Mutations in a minibinder against Saccostrea perlucin-like protein

The binder covers a surface of the Saccostrea perlucin-like protein formed by one helix and the loops beside it, where nonpolar side chains lie among polar and charged ones. The starting design, a 91-residue minibinder, meets this surface mainly through its second and third helices. All structures and changes in binding described here come from computation, and none was measured.

Target sequence: MAKKEILTPCTGRWAPGQGGFHKIVEMDRLTCGRGWVVYNGSCYYFSTSAAVFKDAMVTCHGLGANMLELQNAEEEIWIDLQCRIRGYRYGVWLGVSDHQYEGKFISISNARSLSYSNWMKGEPNNFRGKEDCTLYWFLHRGWNDTACNGKINYVCKKGK

Starting binder sequence: MSEEDKKEILELIEEIKELFKDSDNEDDQIALVLVDFMADVVTGDDLDANSIDFLIHQIEFVIRLLKEQNSPDAKEAIKILKKIKKILEEQ

Computed backbone of the complex, before any changes:
Amino acid sequence: MAKKEILTPCTGRWAPGQGGFHKIVEMDRLTCGRGWVVYNGSCYYFSTSAAVFKDAMVTCHGLGANMLELQNAEEEIWIDLQCRIRGYRYGVWLGVSDHQYEGKFISISNARSLSYSNWMKGEPNNFRGKEDCTLYWFLHRGWNDTACNGKINYVCKKGK
Amino acid sequence: MSEEDKKEILELIEEIKELFKDSDNEDDQIALVLVDFMADVVTGDDLDANSIDFLIHQIEFVIRLLKEQNSPDAKEAIKILKKIKKILEEQ
């Protein structure tokens, strides 16, 4: 086991023995890096500018991360709050296909099926044929498909 | 990346799409979504080294996905993806 990885988060975190409380505090920002926020074992980077979908995806990759994929309702609620605090408008991109196969949506970053979704009623509806992109829409607190060339904010996520 | 290389990559992506257009296999449909997204990135302005690395990473994902298939179409798609990867690596 690499002990340097366990030097260790603040309070109750995964350090064997649970000692050294002051050293633990630094884990939240140092393990994620400057400008990243830790939540529930993952690191999040909240964009400072809006971008079209493809540029957001590529930017997250260049930061060693993936564009946001929501795993459950608790994460979604937390993300919604974080985005509103930062003054984001409309929504954030989600790295999820708006196409489904046998009832499953997929991660664009790694081709895995997703178990959580929160599509707005009647969505996705593919207004523009086959090339719509997925966003989390703050006003309705749900997912919608929209044109990929709009500029909205994005969140990059990395973790263990 | 030259316009000639971009055109070649886009044509190769269309060959993959043609292989899988009528497939009801889940992995083939996922590959279609991913290669279509790769085409969006390729047509973007100013393909830089980060974009090239992203595209190579995506190709490796799709190849891994398709390797579990033992169909002629999946094997052909993997050959095409390797051609695209080689063009990108020569940038």

Every mutation is in the binder. Each mutant is built on and compared with the incumbent, the best design up to that point.

(1) Isoleucine 30 to threonine, with glycine 44 to serine, is predicted to improve binding. On helix 2, Thr30 rests against target Ile106 and Ala111 as isoleucine did. Loop residue Gly44 only grazed target Lys54, whereas Ser44 hydrogen-bonds to it. Binder Asp40 also gains a backbone hydrogen bond with that lysine, and Val33 now meets target His99. The added polar contacts may explain the gain, though neither mutation is tested alone. Both carry forward in the new incumbent.

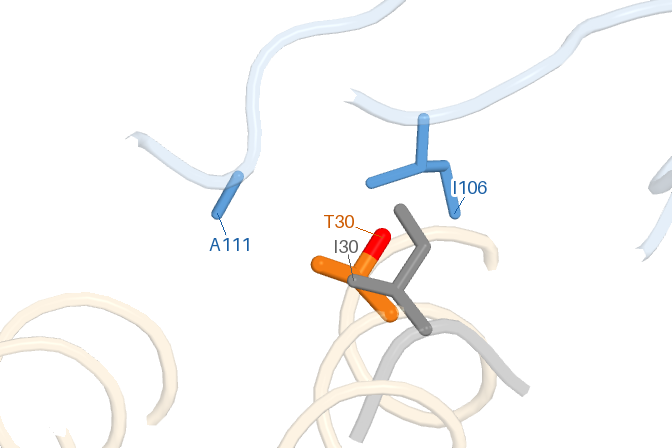
Isoleucine 30 to threonine beside target Ile106 and Ala111, with the old side chain gray, the new one orange and target residues blue. These views use one predicted model apiece and draw its polar contacts as dashes; the text counts only contacts that most of the models share.

(2) Phenylalanine 37 to isoleucine, with asparagine 50 to alanine, is computed to be strongly unfavorable, and no reliable complex emerges. In the incumbent, Phe37 on helix 2 lies against target Phe53, Lys54, Met57 and Ile108. Asn50 on helix 3 touches target Val58 and hydrogen-bonds to its backbone. Isoleucine preserves nonpolar character, but an alanine side chain cannot supply that bond.

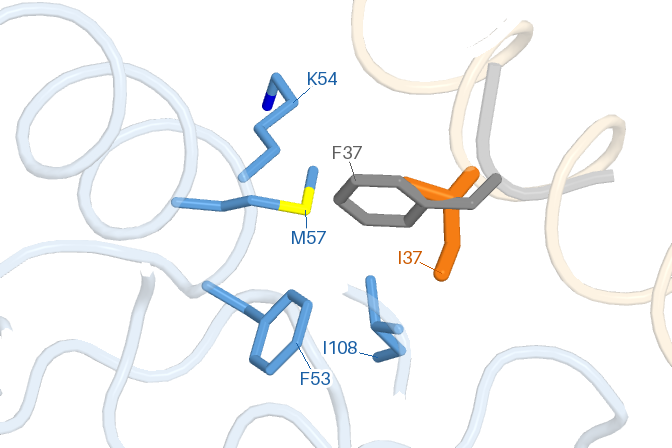
Phenylalanine 37 to isoleucine, with target Phe53, Lys54, Met57 and Ile108.

(3) With leucine 32 to methionine and leucine 34 to glutamine, the design is far less likely to bind, by the model. Its placement becomes uncertain. Both positions are on helix 2, where Leu32 has no consistent target contact and Leu34 leans on target Ile108. A polar amide beside that hydrocarbon side chain is a plausible cost.

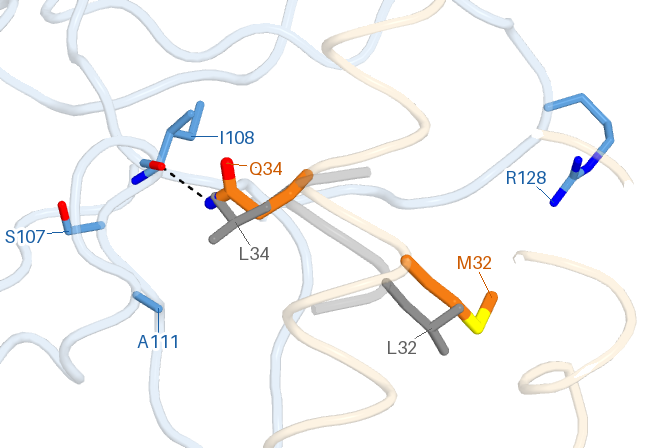
Leucine 34 to glutamine and leucine 32 to methionine, with target Ile108 and Ala111.

(4) Glutamate 26 to aspartate, with leucine 32 to phenylalanine, is predicted to weaken binding and leaves the docking in doubt. Glu26 on helix 2 forms a salt bridge with target Lys104 and a hydrogen bond with target Ser113. Aspartate keeps the charge but may be too short to reach them. A bulkier residue 32 could also interfere indirectly.

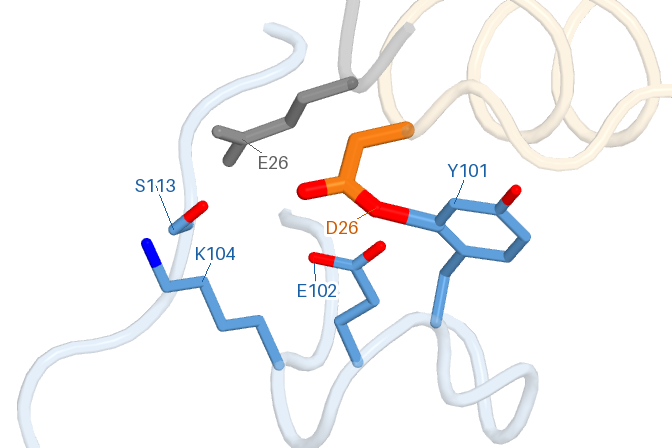
Glutamate 26 to aspartate, with target Lys104 and Ser113.

(5) Aspartate 24 to lysine, with phenylalanine 54 to methionine, is predicted to destabilize the complex greatly, leaving no dependable binding geometry. Loop residue Asp24 makes a backbone hydrogen bond with target Tyr101, which lysine could in principle retain. Phe54 on helix 3 covers target Met57, Val58 and His61, and flexible methionine may replace its broad ring poorly.

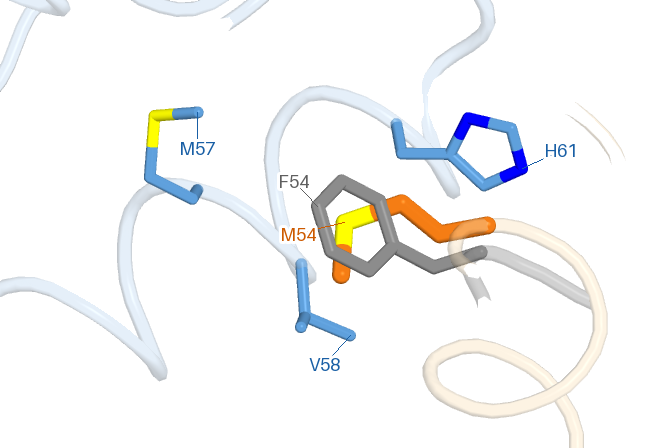
Phenylalanine 54 to methionine, overlaid on the incumbent's pose, with target Met57, Val58 and His61.

(6) Asparagine 25 to lysine and phenylalanine 37 to methionine are together predicted to impair binding severely. The model cannot place this mutant with confidence. Asn25 only brushes target Tyr101 from a loop, whereas Phe37 sits among nonpolar groups. Methionine is nonpolar too, so its shape or flexibility, or the added charge at position 25, may be responsible.

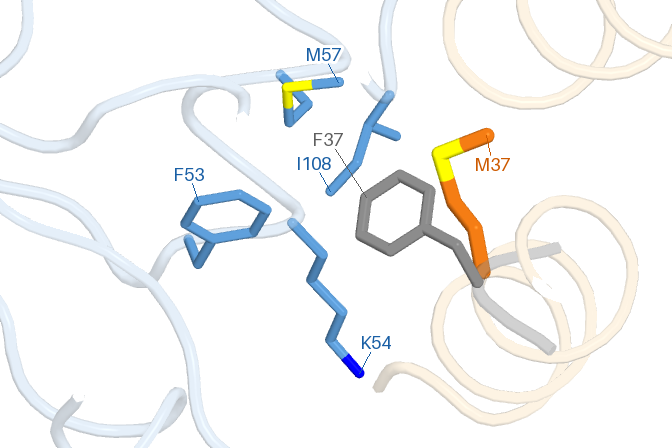
Phenylalanine 37 to methionine, overlaid on the incumbent's pose, with target Phe53, Met57 and Ile108.

(7) For asparagine 50 to alanine with histidine 57 to serine, binding is predicted to weaken sharply, and no convincing arrangement is found. Both side chains shrink on helix 3, removing the amide that bonds to the backbone of target Val58 and the ring that rests on target His61. The alanine is shared with mutant 2, which casts suspicion on it without isolating it.

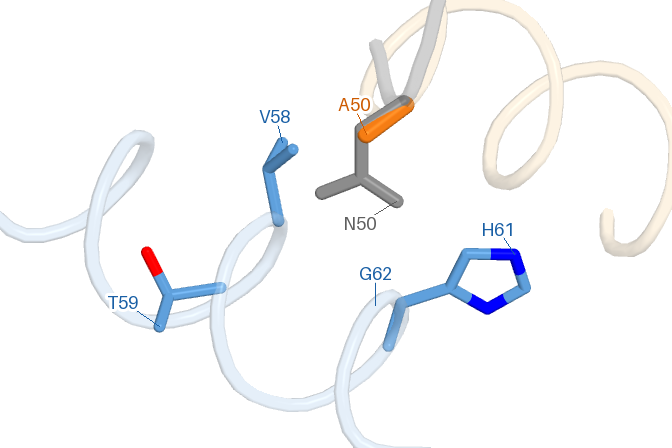
Asparagine 50 to alanine, overlaid on the incumbent's pose, with target Val58 and His61.

(8) Glutamine 58 to aspartate, with phenylalanine 61 to tyrosine, is computed to be highly unfavorable, with the pose unresolved. On helix 3, Gln58 hydrogen-bonds to the backbone of target Ile108, and Phe61 lies over target Asn110 and Ala111. Aspartate is shorter and normally cannot donate a side-chain hydrogen bond, while tyrosine adds a hydroxyl that may be hard to accommodate.

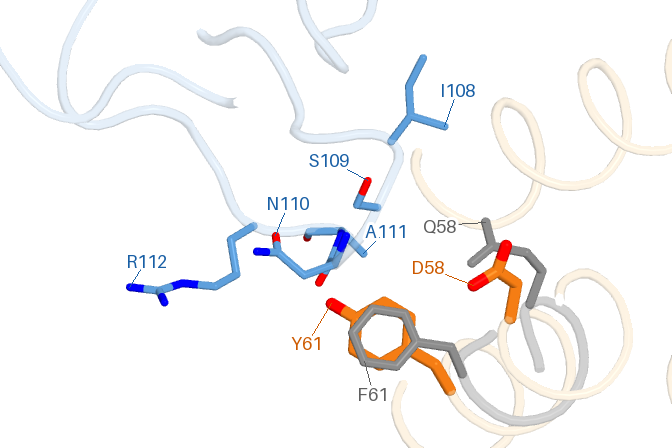
Phenylalanine 61 to tyrosine and glutamine 58 to aspartate, overlaid on the incumbent's pose, with target Ile108, Asn110 and Ala111.

(9) Lysine 21 to isoleucine, with phenylalanine 37 to glutamate, makes the design much less likely to bind, by the model. No trustworthy interface results. Lys21 on helix 1 has no lasting target contact. The likelier cost is a carboxylate beside target Phe53, Met57 and Ile108, where it would lose favorable contact with water.

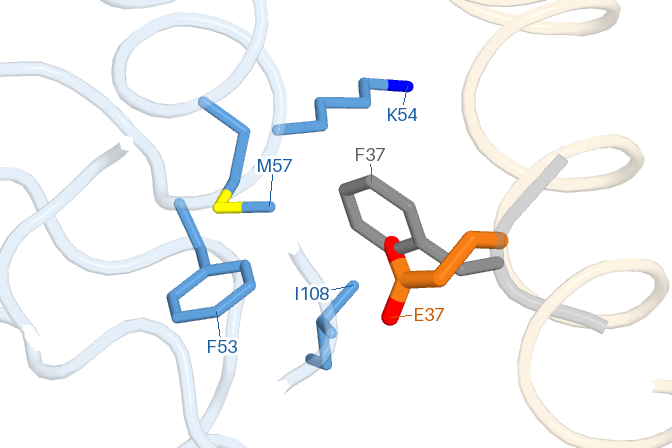
Phenylalanine 37 to glutamate, overlaid on the incumbent's pose, with target Phe53, Lys54, Met57 and Ile108.

(10) Phenylalanine 37 to valine, with phenylalanine 61 to histidine, is predicted to destabilize the complex markedly, and the binder's position is unsettled. Valine may be too small to span target Met57 and Ile108, and histidine brings a more polar ring to target Asn110 and Ala111.

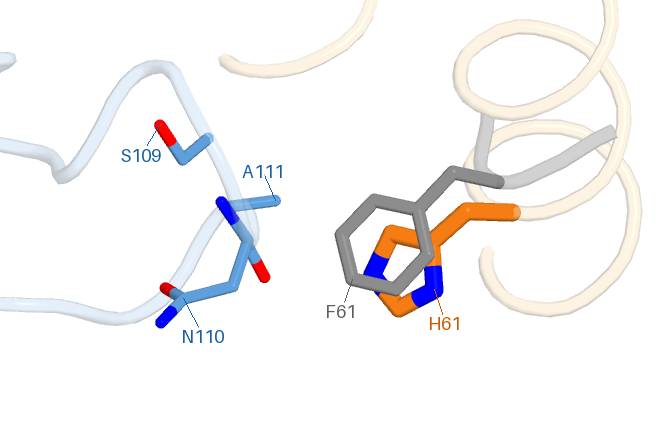
Phenylalanine 61 to histidine, overlaid on the incumbent's pose, with target Asn110 and Ala111.

(11) Serine 51 to phenylalanine, with glutamine 58 to isoleucine, is predicted to impair binding greatly, again without a credible pose. Ser51 on helix 3 lies at the fringe of target Val58, where a large ring might crowd the interface. Isoleucine cannot reproduce the glutamine's hydrogen bond to the backbone of target Ile108.

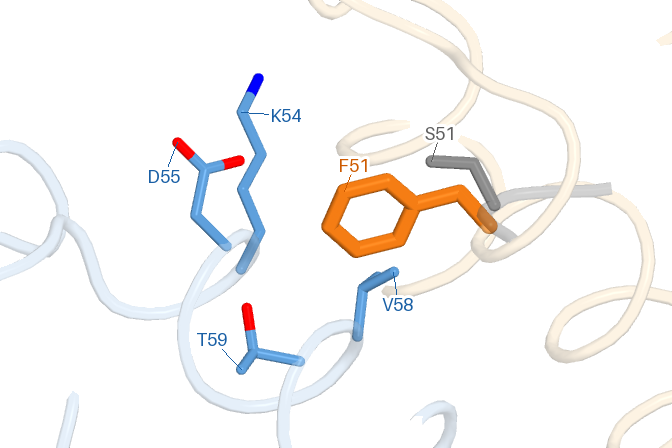
Serine 51 to phenylalanine, overlaid on the incumbent's pose, with target Lys54, Asp55 and Val58.

(12) Pairing phenylalanine 37 to alanine with valine 41 to phenylalanine is computed to be very unfavorable and yields no well-defined complex. The pair moves bulk one turn along helix 2. Alanine probably leaves a gap over target Met57 and Ile108, and a ring may not fit where Val41 only skims target Lys54 and Val58.

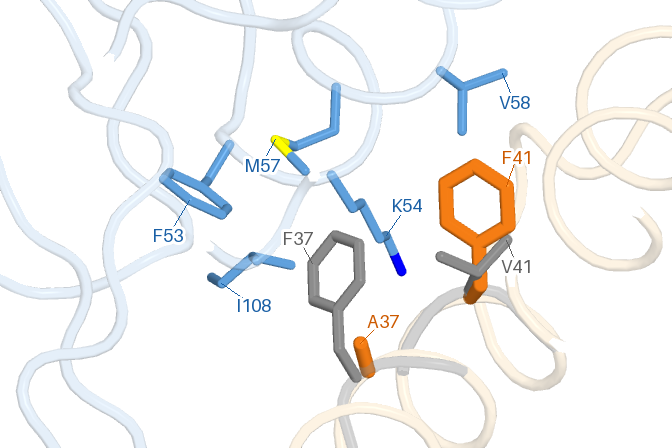
Phenylalanine 37 to alanine and valine 41 to phenylalanine, overlaid on the incumbent's pose, with target Met57, Val58 and Ile108.

(13) Phenylalanine 37 to isoleucine, with phenylalanine 61 to leucine, is predicted to strengthen binding greatly. Ile37 keeps contact with target Met57 and Ile108 but gives up Phe53 and Lys54. Leu61 meets target Asn110 and Ala111 as before, and binder Val41 settles against target Val58. Smaller aliphatic side chains may let the helices seat more closely, although the contacts alone do not explain so large a gain. Ile37 also appeared in mutant 2, so its partner mutation evidently matters. Both mutations carry forward in the new incumbent.

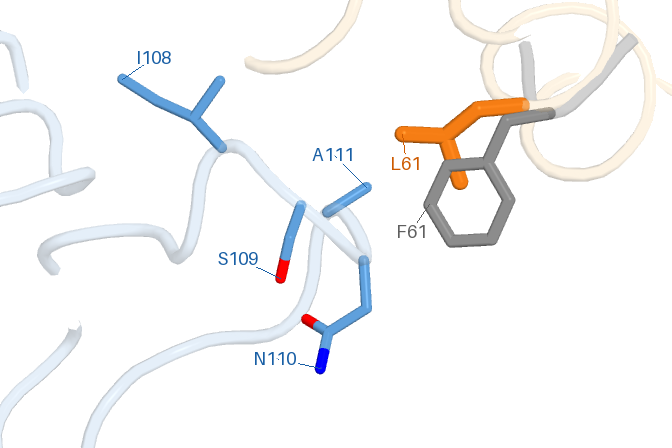
Phenylalanine 61 to leucine, with target Asn110 and Ala111.

(14) After threonine 30 to arginine and phenylalanine 54 to glutamate, the design is far less likely to bind, by the model. Its orientation is undetermined. Both mutations introduce charge at packed sites, the first against target Ile106 and Ala111 and the second against target Met57, Val58 and His61. Either could disturb these largely nonpolar contacts.

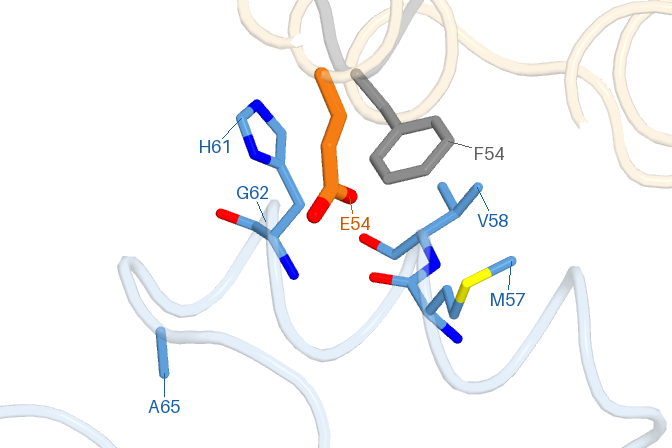
Phenylalanine 54 to glutamate, overlaid on the incumbent's pose, with target Met57, Val58 and His61.

(15) Leucine 34 to isoleucine, with aspartate 36 to histidine, is predicted to impair binding. Ile34 loses the packing against target Ile108 and only grazes Ala111, perhaps because it branches closer to the backbone. On the same helix, position 36 trades a glancing contact with target Lys130 for one with Glu131. Target His99 now engages binder Glu26 and Thr30 instead of Val33, and the backbone hydrogen bond between binder Asp24 and target Tyr101 disappears.

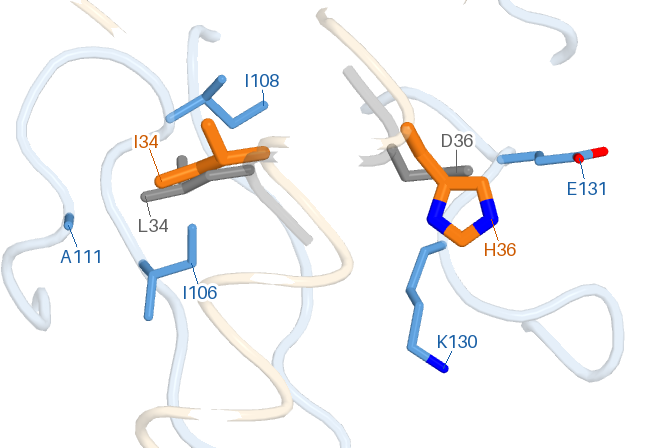
Leucine 34 to isoleucine and aspartate 36 to histidine, with target Ile108, Ala111, Lys130 and Glu131.

(16) Aspartate 36 to histidine, with histidine 57 to serine, is predicted to destabilize the complex. His36 gains packing against target Lys130 and a hydrogen bond to its backbone, but Ser57 scarcely reaches target His61. Binder Asp24 again loses its bond to target Tyr101. These losses apparently outweigh the new contacts, and the incumbent stands.

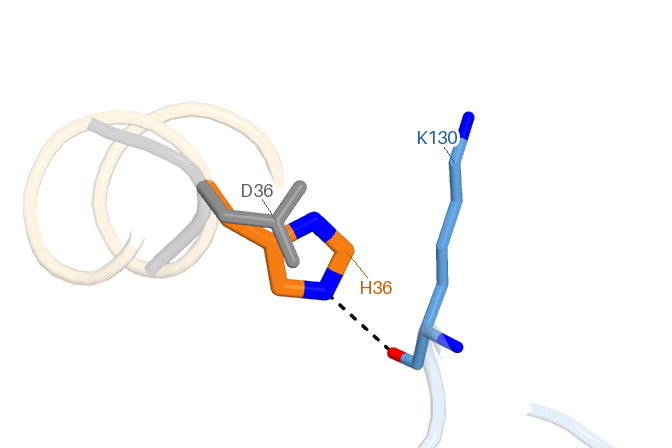
Aspartate 36 to histidine, with target Lys130.

The best design overall is mutant 13, which carries Thr30, Ile37, Ser44 and Leu61. It is predicted to bind far better than the starting design, with a confidently modelled interface.

Final binder sequence: MSEEDKKEILELIEEIKELFKDSDNEDDQTALVLVDIMADVVTSDDLDANSIDFLIHQIELVIRLLKEQNSPDAKEAIKILKKIKKILEEQ

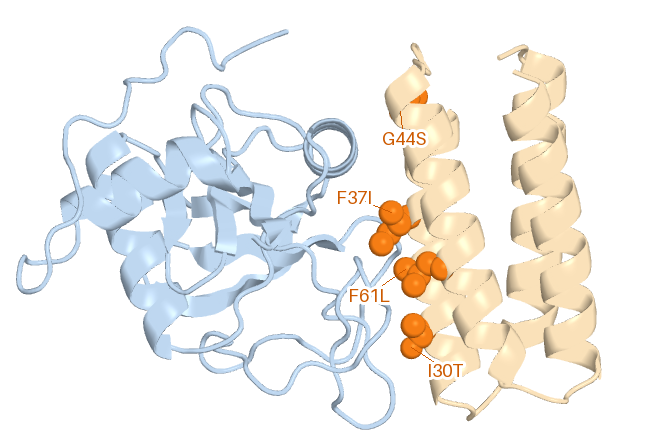
The final complex, with the target pale blue, the binder pale orange and side chains that differ from the start as orange spheres.

Against this target, the predictions favor a nonpolar core of well-matched shapes. It comprises binder Leu34 and Ile37 against target Ile108, Ile37 and Phe54 against target Met57, and Val41 and Phe54 against target Val58. Medium-sized aliphatic residues are favored at positions 37 and 61 together, the latter over target Asn110 and Ala111. Binder Phe54 and His57 present rings to target His61, and the small, uncharged Thr30 suits target Ile106 and Ala111.

Around this core, the predictions favor hydrogen bonds from binder Ser44 and Asp40 to target Lys54, from Glu26 to target Ser113, from Asp53 to target His61, and from Asp24 to target Tyr101. Binder Asn50 and Gln58 also seem worth keeping, although their earlier hydrogen bonds are not evident in the final model.

Changes to avoid include charge at binder positions 30, 37 and 54, very small residues at 37 and 57, large rings at 41 and 51, and replacement of Leu34. Because every mutant carries a pair of mutations, these single-position preferences remain inferences.